Interviewer: The target is the chemotaxis protein CheX from a Gammaproteobacteria bacterium.

Target sequence: MDETDLKVFIEGATHFFSHMGGEQAQIGTPYLASNCNSEVKGFTGIIGVTGKRRGSVYFTAPPVLLKVLLMTLGEENSSHENMCDMVGEVANVISGNARKDFGSDFLISVPIVVVGRLDKIVVPPELRSFVVPITWKSYDASLVIALE

Starting minibinder sequence: SRRELLEDLFIDVFLKPVIVVLPKDQERDIVRKAIDAFRQLKRQEGVEVRLTEEQKEKLVDILVELLDAIEEGKLTVEEAAEEFVRRGLEVLGQ

Folding the sequences together gives this model.
């Protein structure tokens, strides 16, 4: 995976927040995840990827971001279940948008949701993981792309 | 082949959960869902991954054990992958 591929996911995230969230997100400078550690409790949606590329894409966000996003989309209820569904849906939409650029051989799974802090990222030497910082309405989230 | 399938399953499951250290109370459920997601991806590739419920739960048991061993520093990822294929072939009846 290279910088051109990374732009596809950045565009997907930008598109998602401007259209679905109603406000443009700020995209920070992407960096390589190596021995990265997240101490923040939150919600994470994970999309598996197979076909010509293999790995995962995941989006991680604090509860407050998801609550505000749900409210923006007209959801009255920001329950735990709805926040799980929301973080999974964000990851799914961003990854699904990437298929337009990568073609029909870019196959994605249903989202898997993890709740709680992410203490450690273990990265295989051959798999470069990029962290894309995202700020939306002053809330911080991350998009992580770990594709071969 | 069954070997290649188990290798792919390990990579697909392992890269997802191991990229993030799983909360202990969610670990088993997440591994189970990862196997289900893997089967769905393989179906999109035209490959039906046939597992009985017993086989699926045995693979879950093995994966959870190996994830814990990696986290504890008892195995490398490569060692765990080799162990998963070996034990997985036994579960599948070779």
């Amino acid at each position: 995976m290279d910088e051109t591929d990374l732009k596809v996911f950045i565009e997907g995230a930008t598109h998602f927040f401007s259209h679905m969230g109603g406000e443009q997100a700020q995209i920070g400078t992407p960096y390589l995840a190596s021995n990265c550690n997240s101490e923040v409790k939150g919600f994470t949606g994970i999309i598996g990827v197979t076909g010509k590329r293999r790995g995962s894409v995941y989006f991680t966000a604090p509860p407050v971001l998801l609550k505000v996003l749900l409210m923006t989309l007209g959801e009255e209820n920001s329950s735990h279940e709805n926040m799980c569904d929301m973080v999974g849906e964000v990851a799914n939409v961003i990854s699904g948008n990437a298929r337009k650029d990568f073609g029909s051989d870019f196959l994605i799974s249903v989202p898997i949701v993890v709740v709680g802090r992410l203490d450690k990222i273990v990265v295989p030497p051959e798999l470069r993981s990029f962290v894309v910082p995202i700020t939306w309405k002053s809330y911080d989230a991350s998009l992580v792309i770990a594709l071969e | 082949s069954r070997r290649e399938l188990l290798e792919d399953l390990f990579i697909d499951v392992f890269l997802k959960p191991v990229i993030v250290v799983l909360p202990k109370d969610q670990e088993r459920d997440i591994v189970r869902k990862a196997i289900d997601a893997f089967r769905q991806l393989k179906r999109q590739e035209g490959v039906e991954v046939r597992l009985t419920e017993e086989q699926k739960e045995k693979l879950v048991d093995i994966l959870v054990e190996l994830l814990d061993a990696i986290e504890e520093g008892k195995l490398t990822v490569e060692e765990a992958a080799e162990e998963f294929v070996r034990r997985g072939l036994e579960v599948l009846g070779q």

Designer: Every structure and outcome here is a model's prediction, not a laboratory measurement.

Interviewer: What does editing the binder's Ile11 to Tyr do?

Designer: The prediction is about level with the start. Either side chain only grazes the target's Arg54 from the first helix, so the ring adds little.

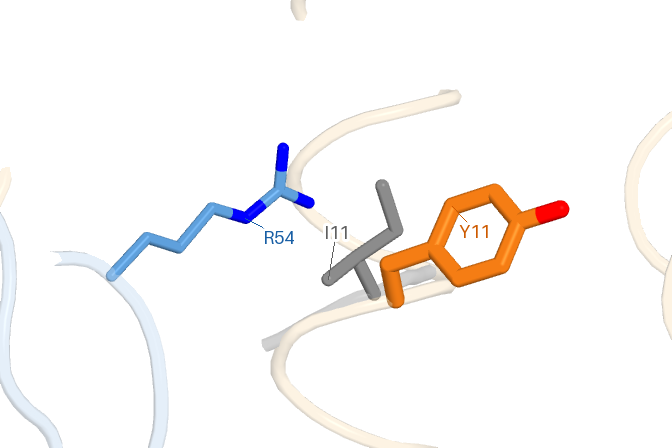
Ile11 to Tyr beside target Arg54, with the old side chain gray, the new one orange and target residues blue. Each close-up shows one of several predicted models, with close polar atoms joined by dashes; the description keeps to bonds found in a majority of the models.

Interviewer: And binder Glu71 to Arg?

Designer: The score is essentially unchanged. This third-helix position makes no lasting contact with CheX with either charge.

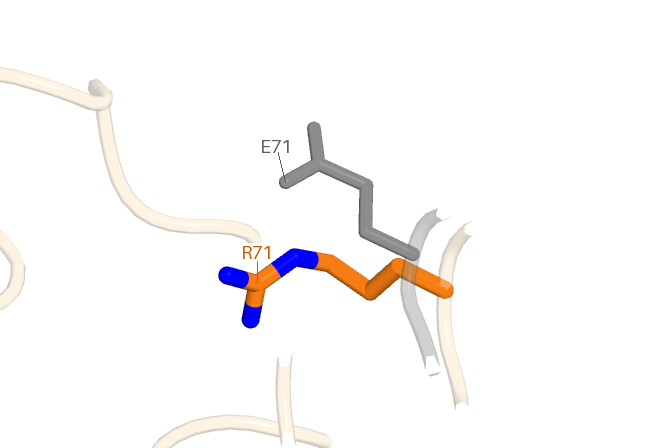
Glu71 to Arg, with no target residue close enough to draw.

Interviewer: What about Ile19 to Ser, Val21 to Leu, Pro23 to Ala and Leu41 to Ile together?

Designer: That mutant comes out far behind in the prediction, with no reliable placement on CheX. Originally, the three loop residues touch the target's Tyr58, Lys120 and Val114, respectively, while second-helix Leu41 covers target Gly48, Thr50 and Leu107 through Ser109. Lost nonpolar contact may be responsible, but no edit can be singled out.

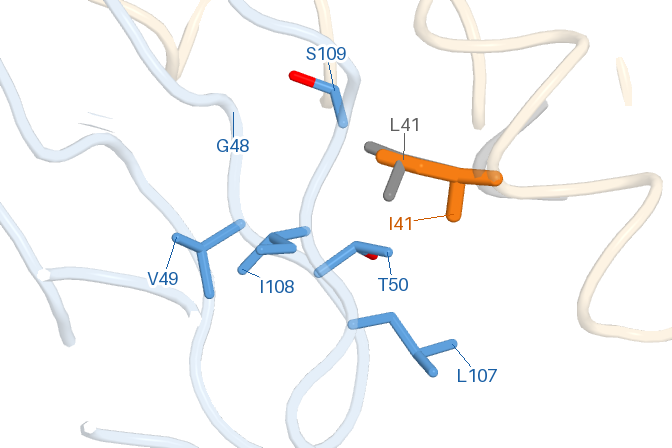
Leu41 to Ile amid target Gly48 through Thr50 and Leu107 through Ser109.

Interviewer: How does binder Lys16 to Met fare?

Designer: The model rates it about even with the start. This first-helix residue trades the target's Ile46 for Ile112, one hydrophobic neighbor for another, and binder Leu41 loses touch with target Gly48.

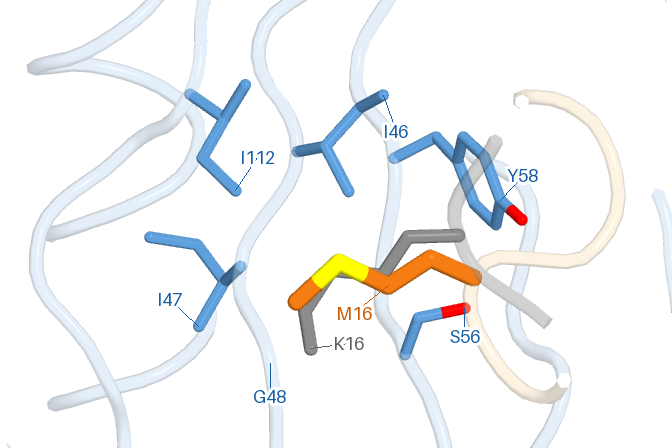
Lys16 to Met near target Ile46, Gly48, Tyr58 and Ile112.

Interviewer: Suppose the binder takes Pro17 to Phe, Val18 to Ala, Ile19 to Leu and Val20 to Ile.

Designer: These are predicted to stabilize the complex, and all carry forward in the best design so far. Pro17 had no stable partner, whereas Phe17 lies against the target's Ile46 and Ile112. In the loop, Ala18 gives up a backbone hydrogen bond to target Val122. Leu19 keeps its contact with target Tyr58, adds a backbone hydrogen bond to it, and reaches Val123 and Ser129. Ile20 meets target Tyr58 and Leu118. Broader hydrophobic coverage plausibly helps, though the credit belongs to the group.

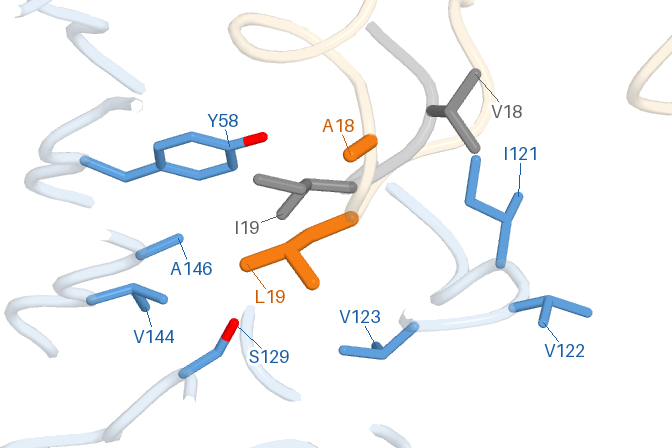
Ile19 to Leu and Val18 to Ala near target Tyr58, Ile121 through Val123, and Ser129.

Interviewer: From there, what about Phe17 to Trp, Ala18 to Leu, Leu19 to Glu and Ala37 to Arg?

Designer: By the model, this mutant is much less likely to bind, and its position becomes uncertain. Glu19 puts a charge where leucine met the target's Tyr58 and Val123. The other edits add bulk, including second-helix Arg37 near target Ile112. Either burying a charge or crowding could explain it.

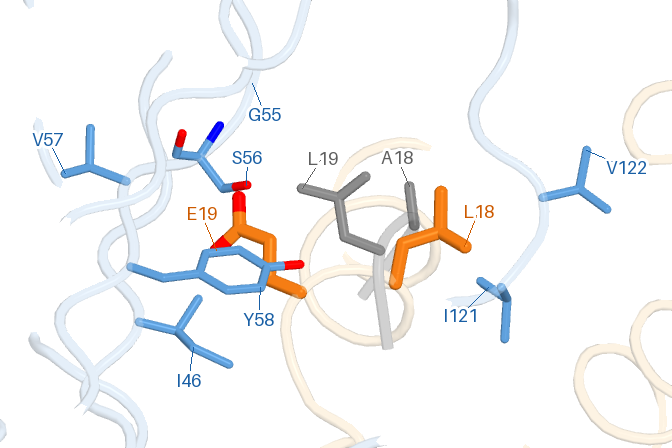
Leu19 to Glu and Ala18 to Leu, laid onto the earlier design's pose near target Tyr58, Ile121 and Val122.

Interviewer: And Val21 to Gln in the binder's loop?

Designer: It ties, roughly, with the best design so far, so valine stays. Valine touches the target's Ile121 and makes a backbone hydrogen bond with Asp119, while glutamine merely brushes Leu118 and Lys120. Those valine contacts seem dispensable.

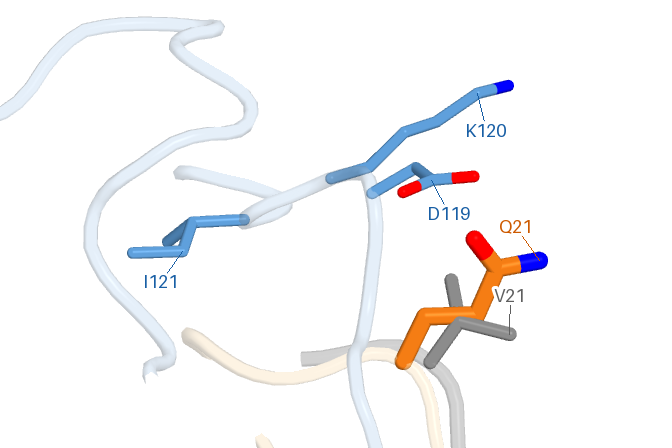
Val21 to Gln beside target Asp119, Lys120 and Ile121.

Interviewer: What happens with binder Ala18 to Thr?

Designer: It is inferior by the score. Alanine only skims the target's Tyr58, and Thr18 gains a backbone hydrogen bond there. However, hydrogen bonds from binder Val21 to target Asp119 and binder Gln40 to target Val110 disappear. The branched side chain may shift how the loop sits.

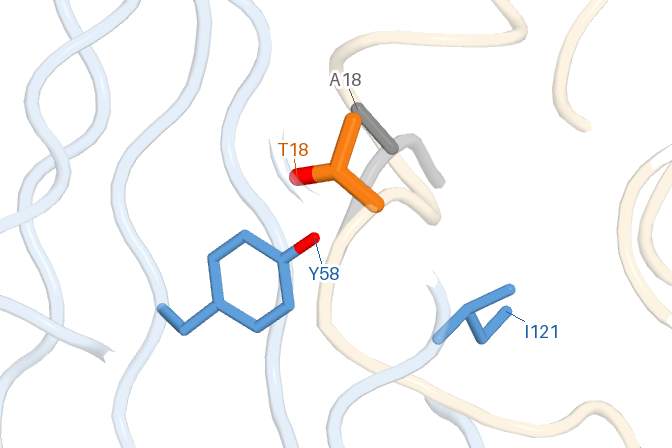
Ala18 to Thr near target Tyr58 and Ile121.

Interviewer: How about Gln26 to Ile, in the binder's second helix?

Designer: That is predicted to destabilize the complex severely, leaving no trustworthy arrangement. Glutamine hydrogen-bonds to the backbone of the target's Val115. Isoleucine's side chain cannot, so a polar anchor is probably lost.

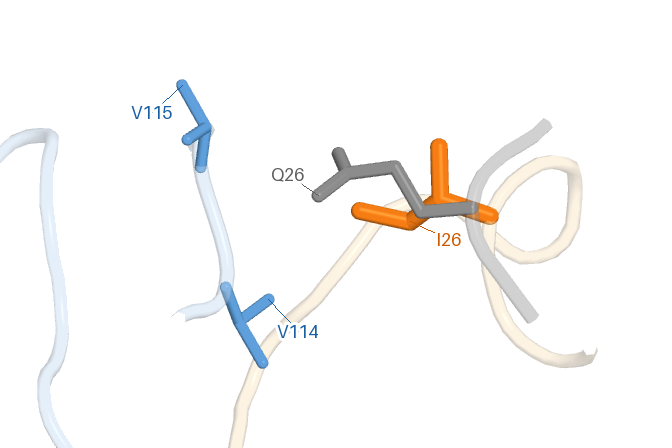
Gln26 to Ile, laid onto the earlier design's pose beside target Val114 and Val115.

Interviewer: And binder Ile11 to Ala?

Designer: The prediction hardly moves, and isoleucine stays. It now rests against the target's Arg54, which alanine only grazes. Together with the tyrosine mutant, this suggests that size matters little here.

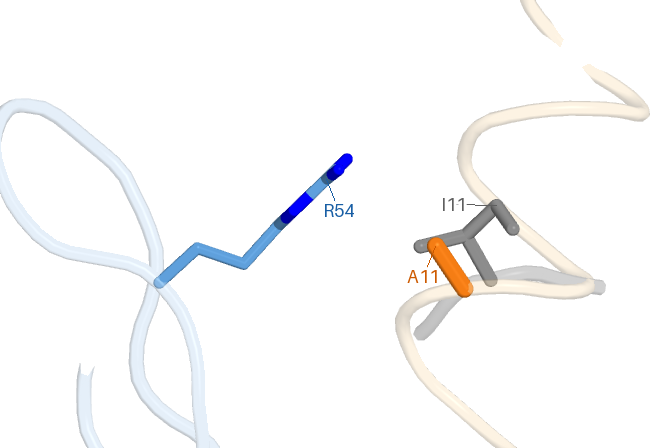
Ile11 to Ala beside target Arg54.

Interviewer: What of its neighbor, Asp12 to Pro?

Designer: The mutant falls far behind in the prediction, and the model cannot place it with confidence. Aspartate has only marginal contact with the target's Arg54, so the likelier cause is proline disrupting the first helix, since it lacks a backbone hydrogen to donate.

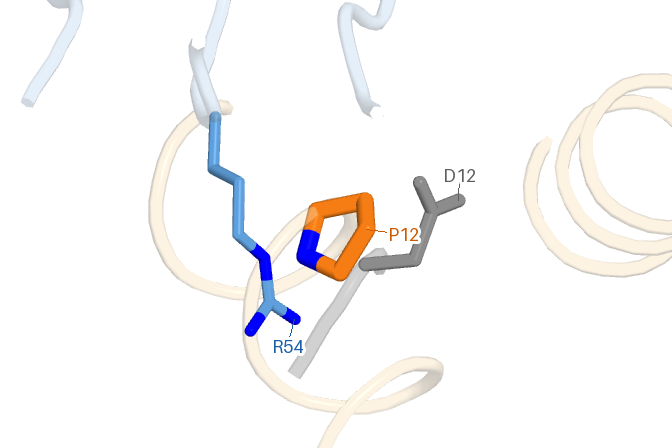
Asp12 to Pro near target Arg54.

Interviewer: What does binder Lys33 to Thr give?

Designer: A mutant less likely to bind, by the model. Threonine sits more snugly against the target's Ile112, but the binder's loop loses contact with target Ser129, Asp119 and Ile121. The contacts don't explain why this second-helix edit reaches the loop.

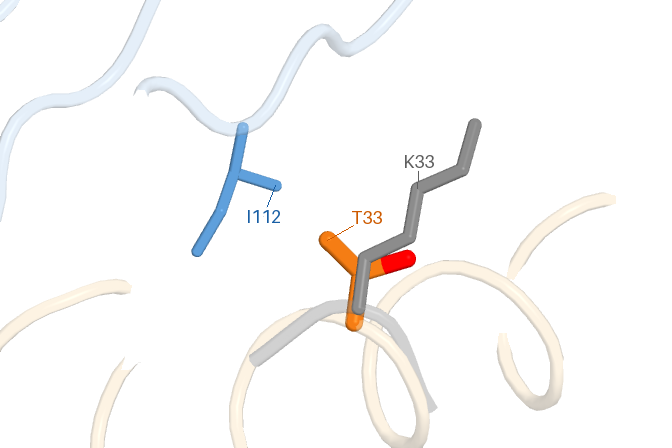
Lys33 to Thr beside target Ile112.

Interviewer: And Pro23 to Val, in the loop?

Designer: By the score, it is inferior to the best design so far. Both residues touch the target's Val114 and Leu118, yet binder Leu15 loses its contacts with target Arg54 through Ser56. Proline's rigidity may help position the binder.

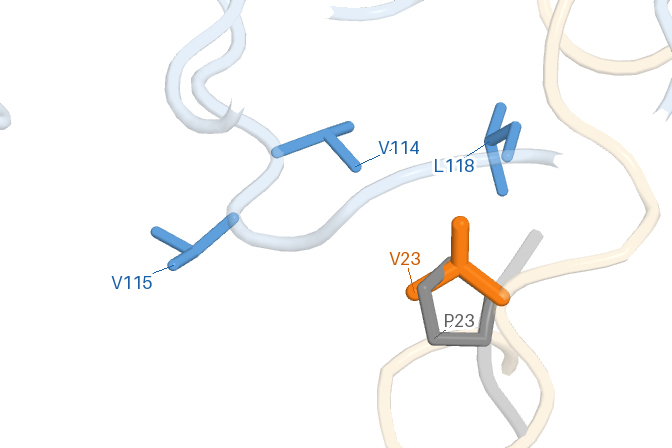
Pro23 to Val near target Val114, Val115 and Leu118.

Interviewer: How does binder Ala34 to Trp turn out?

Designer: The model finds it far less likely to bind and gives it no dependable placement. Alanine just reaches the target's Ile112 from the second helix, and there is probably no room for a double ring.

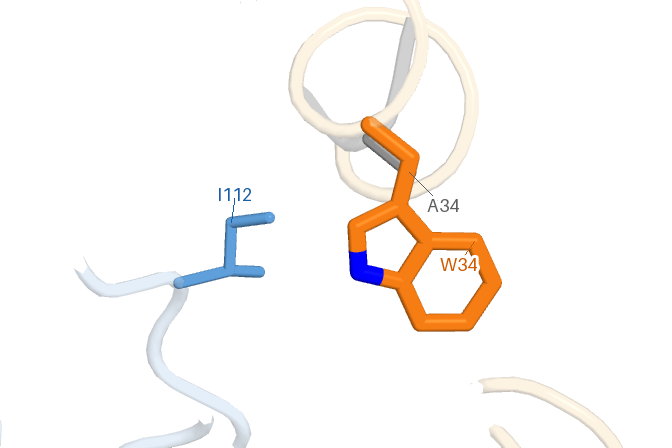
Ala34 to Trp beside target Ile112.

Interviewer: What about Ile30 to Val, in the same helix?

Designer: It comes out ahead in the prediction and joins the best design so far. Valine keeps the contact with the target's Val114 and adds Ile112, although the bond between binder Val21 and target Asp119 drops out. The smaller side chain may let the helix settle closer.

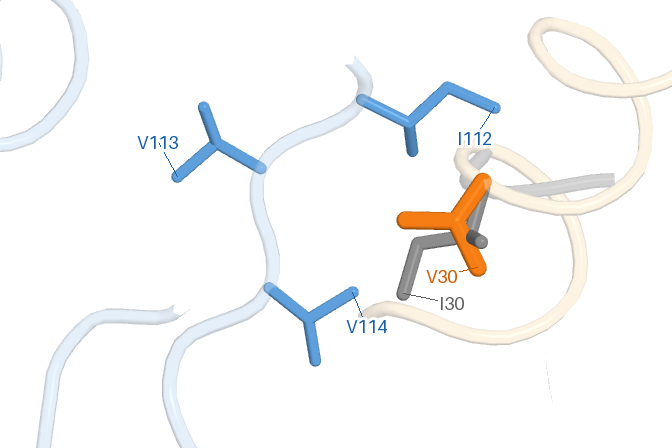
Ile30 to Val against target Ile112 through Val114.

Interviewer: And Lys16 to Met on this background?

Designer: Here it is predicted to stabilize the complex greatly, and it carries forward. Lysine touches the target's Ile46 and Ile112, with backbone hydrogen bonds to Ser56 and Tyr58. Methionine keeps the Tyr58 bond and lies over target Gly48, whose lack of a side chain may leave room for a flexible, uncharged one. Binder Asp12 gains a salt bridge to target Arg54, and binder Leu19 reaches target Ala146. This edit made little difference in the starting design, so its benefit apparently depends on the edits kept since.

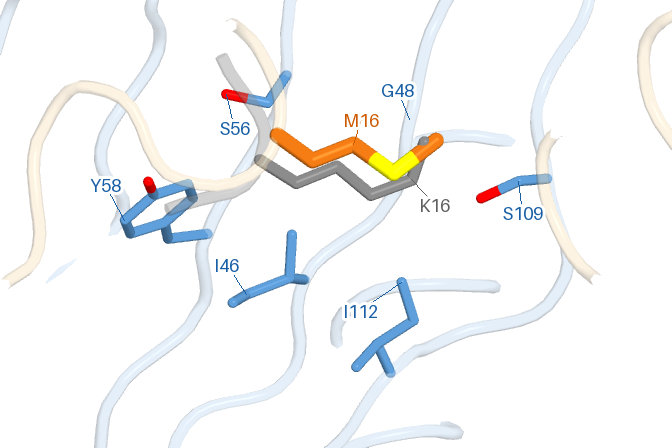
Lys16 to Met near target Ile46, Gly48, Ser56, Tyr58 and Ile112.

Interviewer: What about binder Asp8 to Asn, Met16 to Ile, Lys33 to Ser and Glu45 to Tyr together?

Designer: This mutant is far inferior by the score, and the binder shifts. Asn8 loses the salt bridge to the target's Arg54. Ile16 leaves target Gly48 and Tyr58 for Ser109 and Ile112. Ser33 loses target Ile112, and Tyr45 meets target Val110 instead of Leu107. Several anchors go at once, so the blame cannot be assigned to one edit.

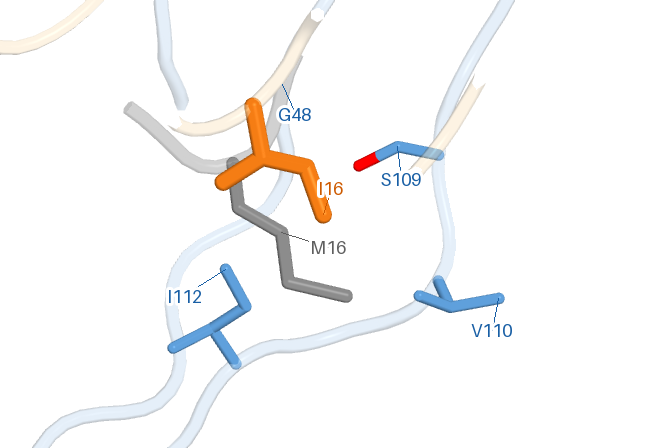
Met16 to Ile near target Gly48, Ser109, Val110 and Ile112, with the old binder laid onto the new pose.

Interviewer: Which design is best overall?

Designer: The one carrying Met16, Phe17, Ala18, Leu19, Ile20 and Val30. It comes out far ahead of the start in the prediction, with a confidently modelled interface.

Final sequence: SRRELLEDLFIDVFLMFALIVLPKDQERDVVRKAIDAFRQLKRQEGVEVRLTEEQKEKLVDILVELLDAIEEGKLTVEEAAEEFVRRGLEVLGQ

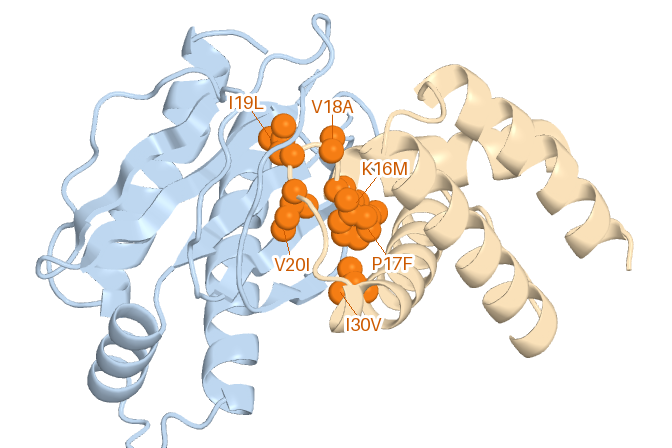
The final complex, with the target pale blue, the binder pale orange and side chains that differ from the start as orange spheres.

Interviewer: What does this target want from a binder?

Designer: The predictions favor hydrophobic side chains across its strands: binder Met16 over target Gly48, Phe17 against Ile46 and Ile112, Leu19 and Ile20 around Tyr58, and a compact Val30 beside Val114. Binder Leu41 covers target Leu107 through Ser109.

Polar contacts complete the modelled interface. Binder Asp8 and Asp12 pair with target Arg54, while binder Gln26, Gln40 and Gln44 hydrogen-bond to the backbones of target Val115, Val110 and Ile108, respectively. Of these glutamines, only Gln26 is tested by an edit.

On the binder, the predictions favor keeping Pro23, Lys33 and small residues at 18 and 34, while positions 11, 21 and 71 tolerate the edits tried. They argue against proline at 12, isoleucine at 26 and, less certainly, a charge at 19.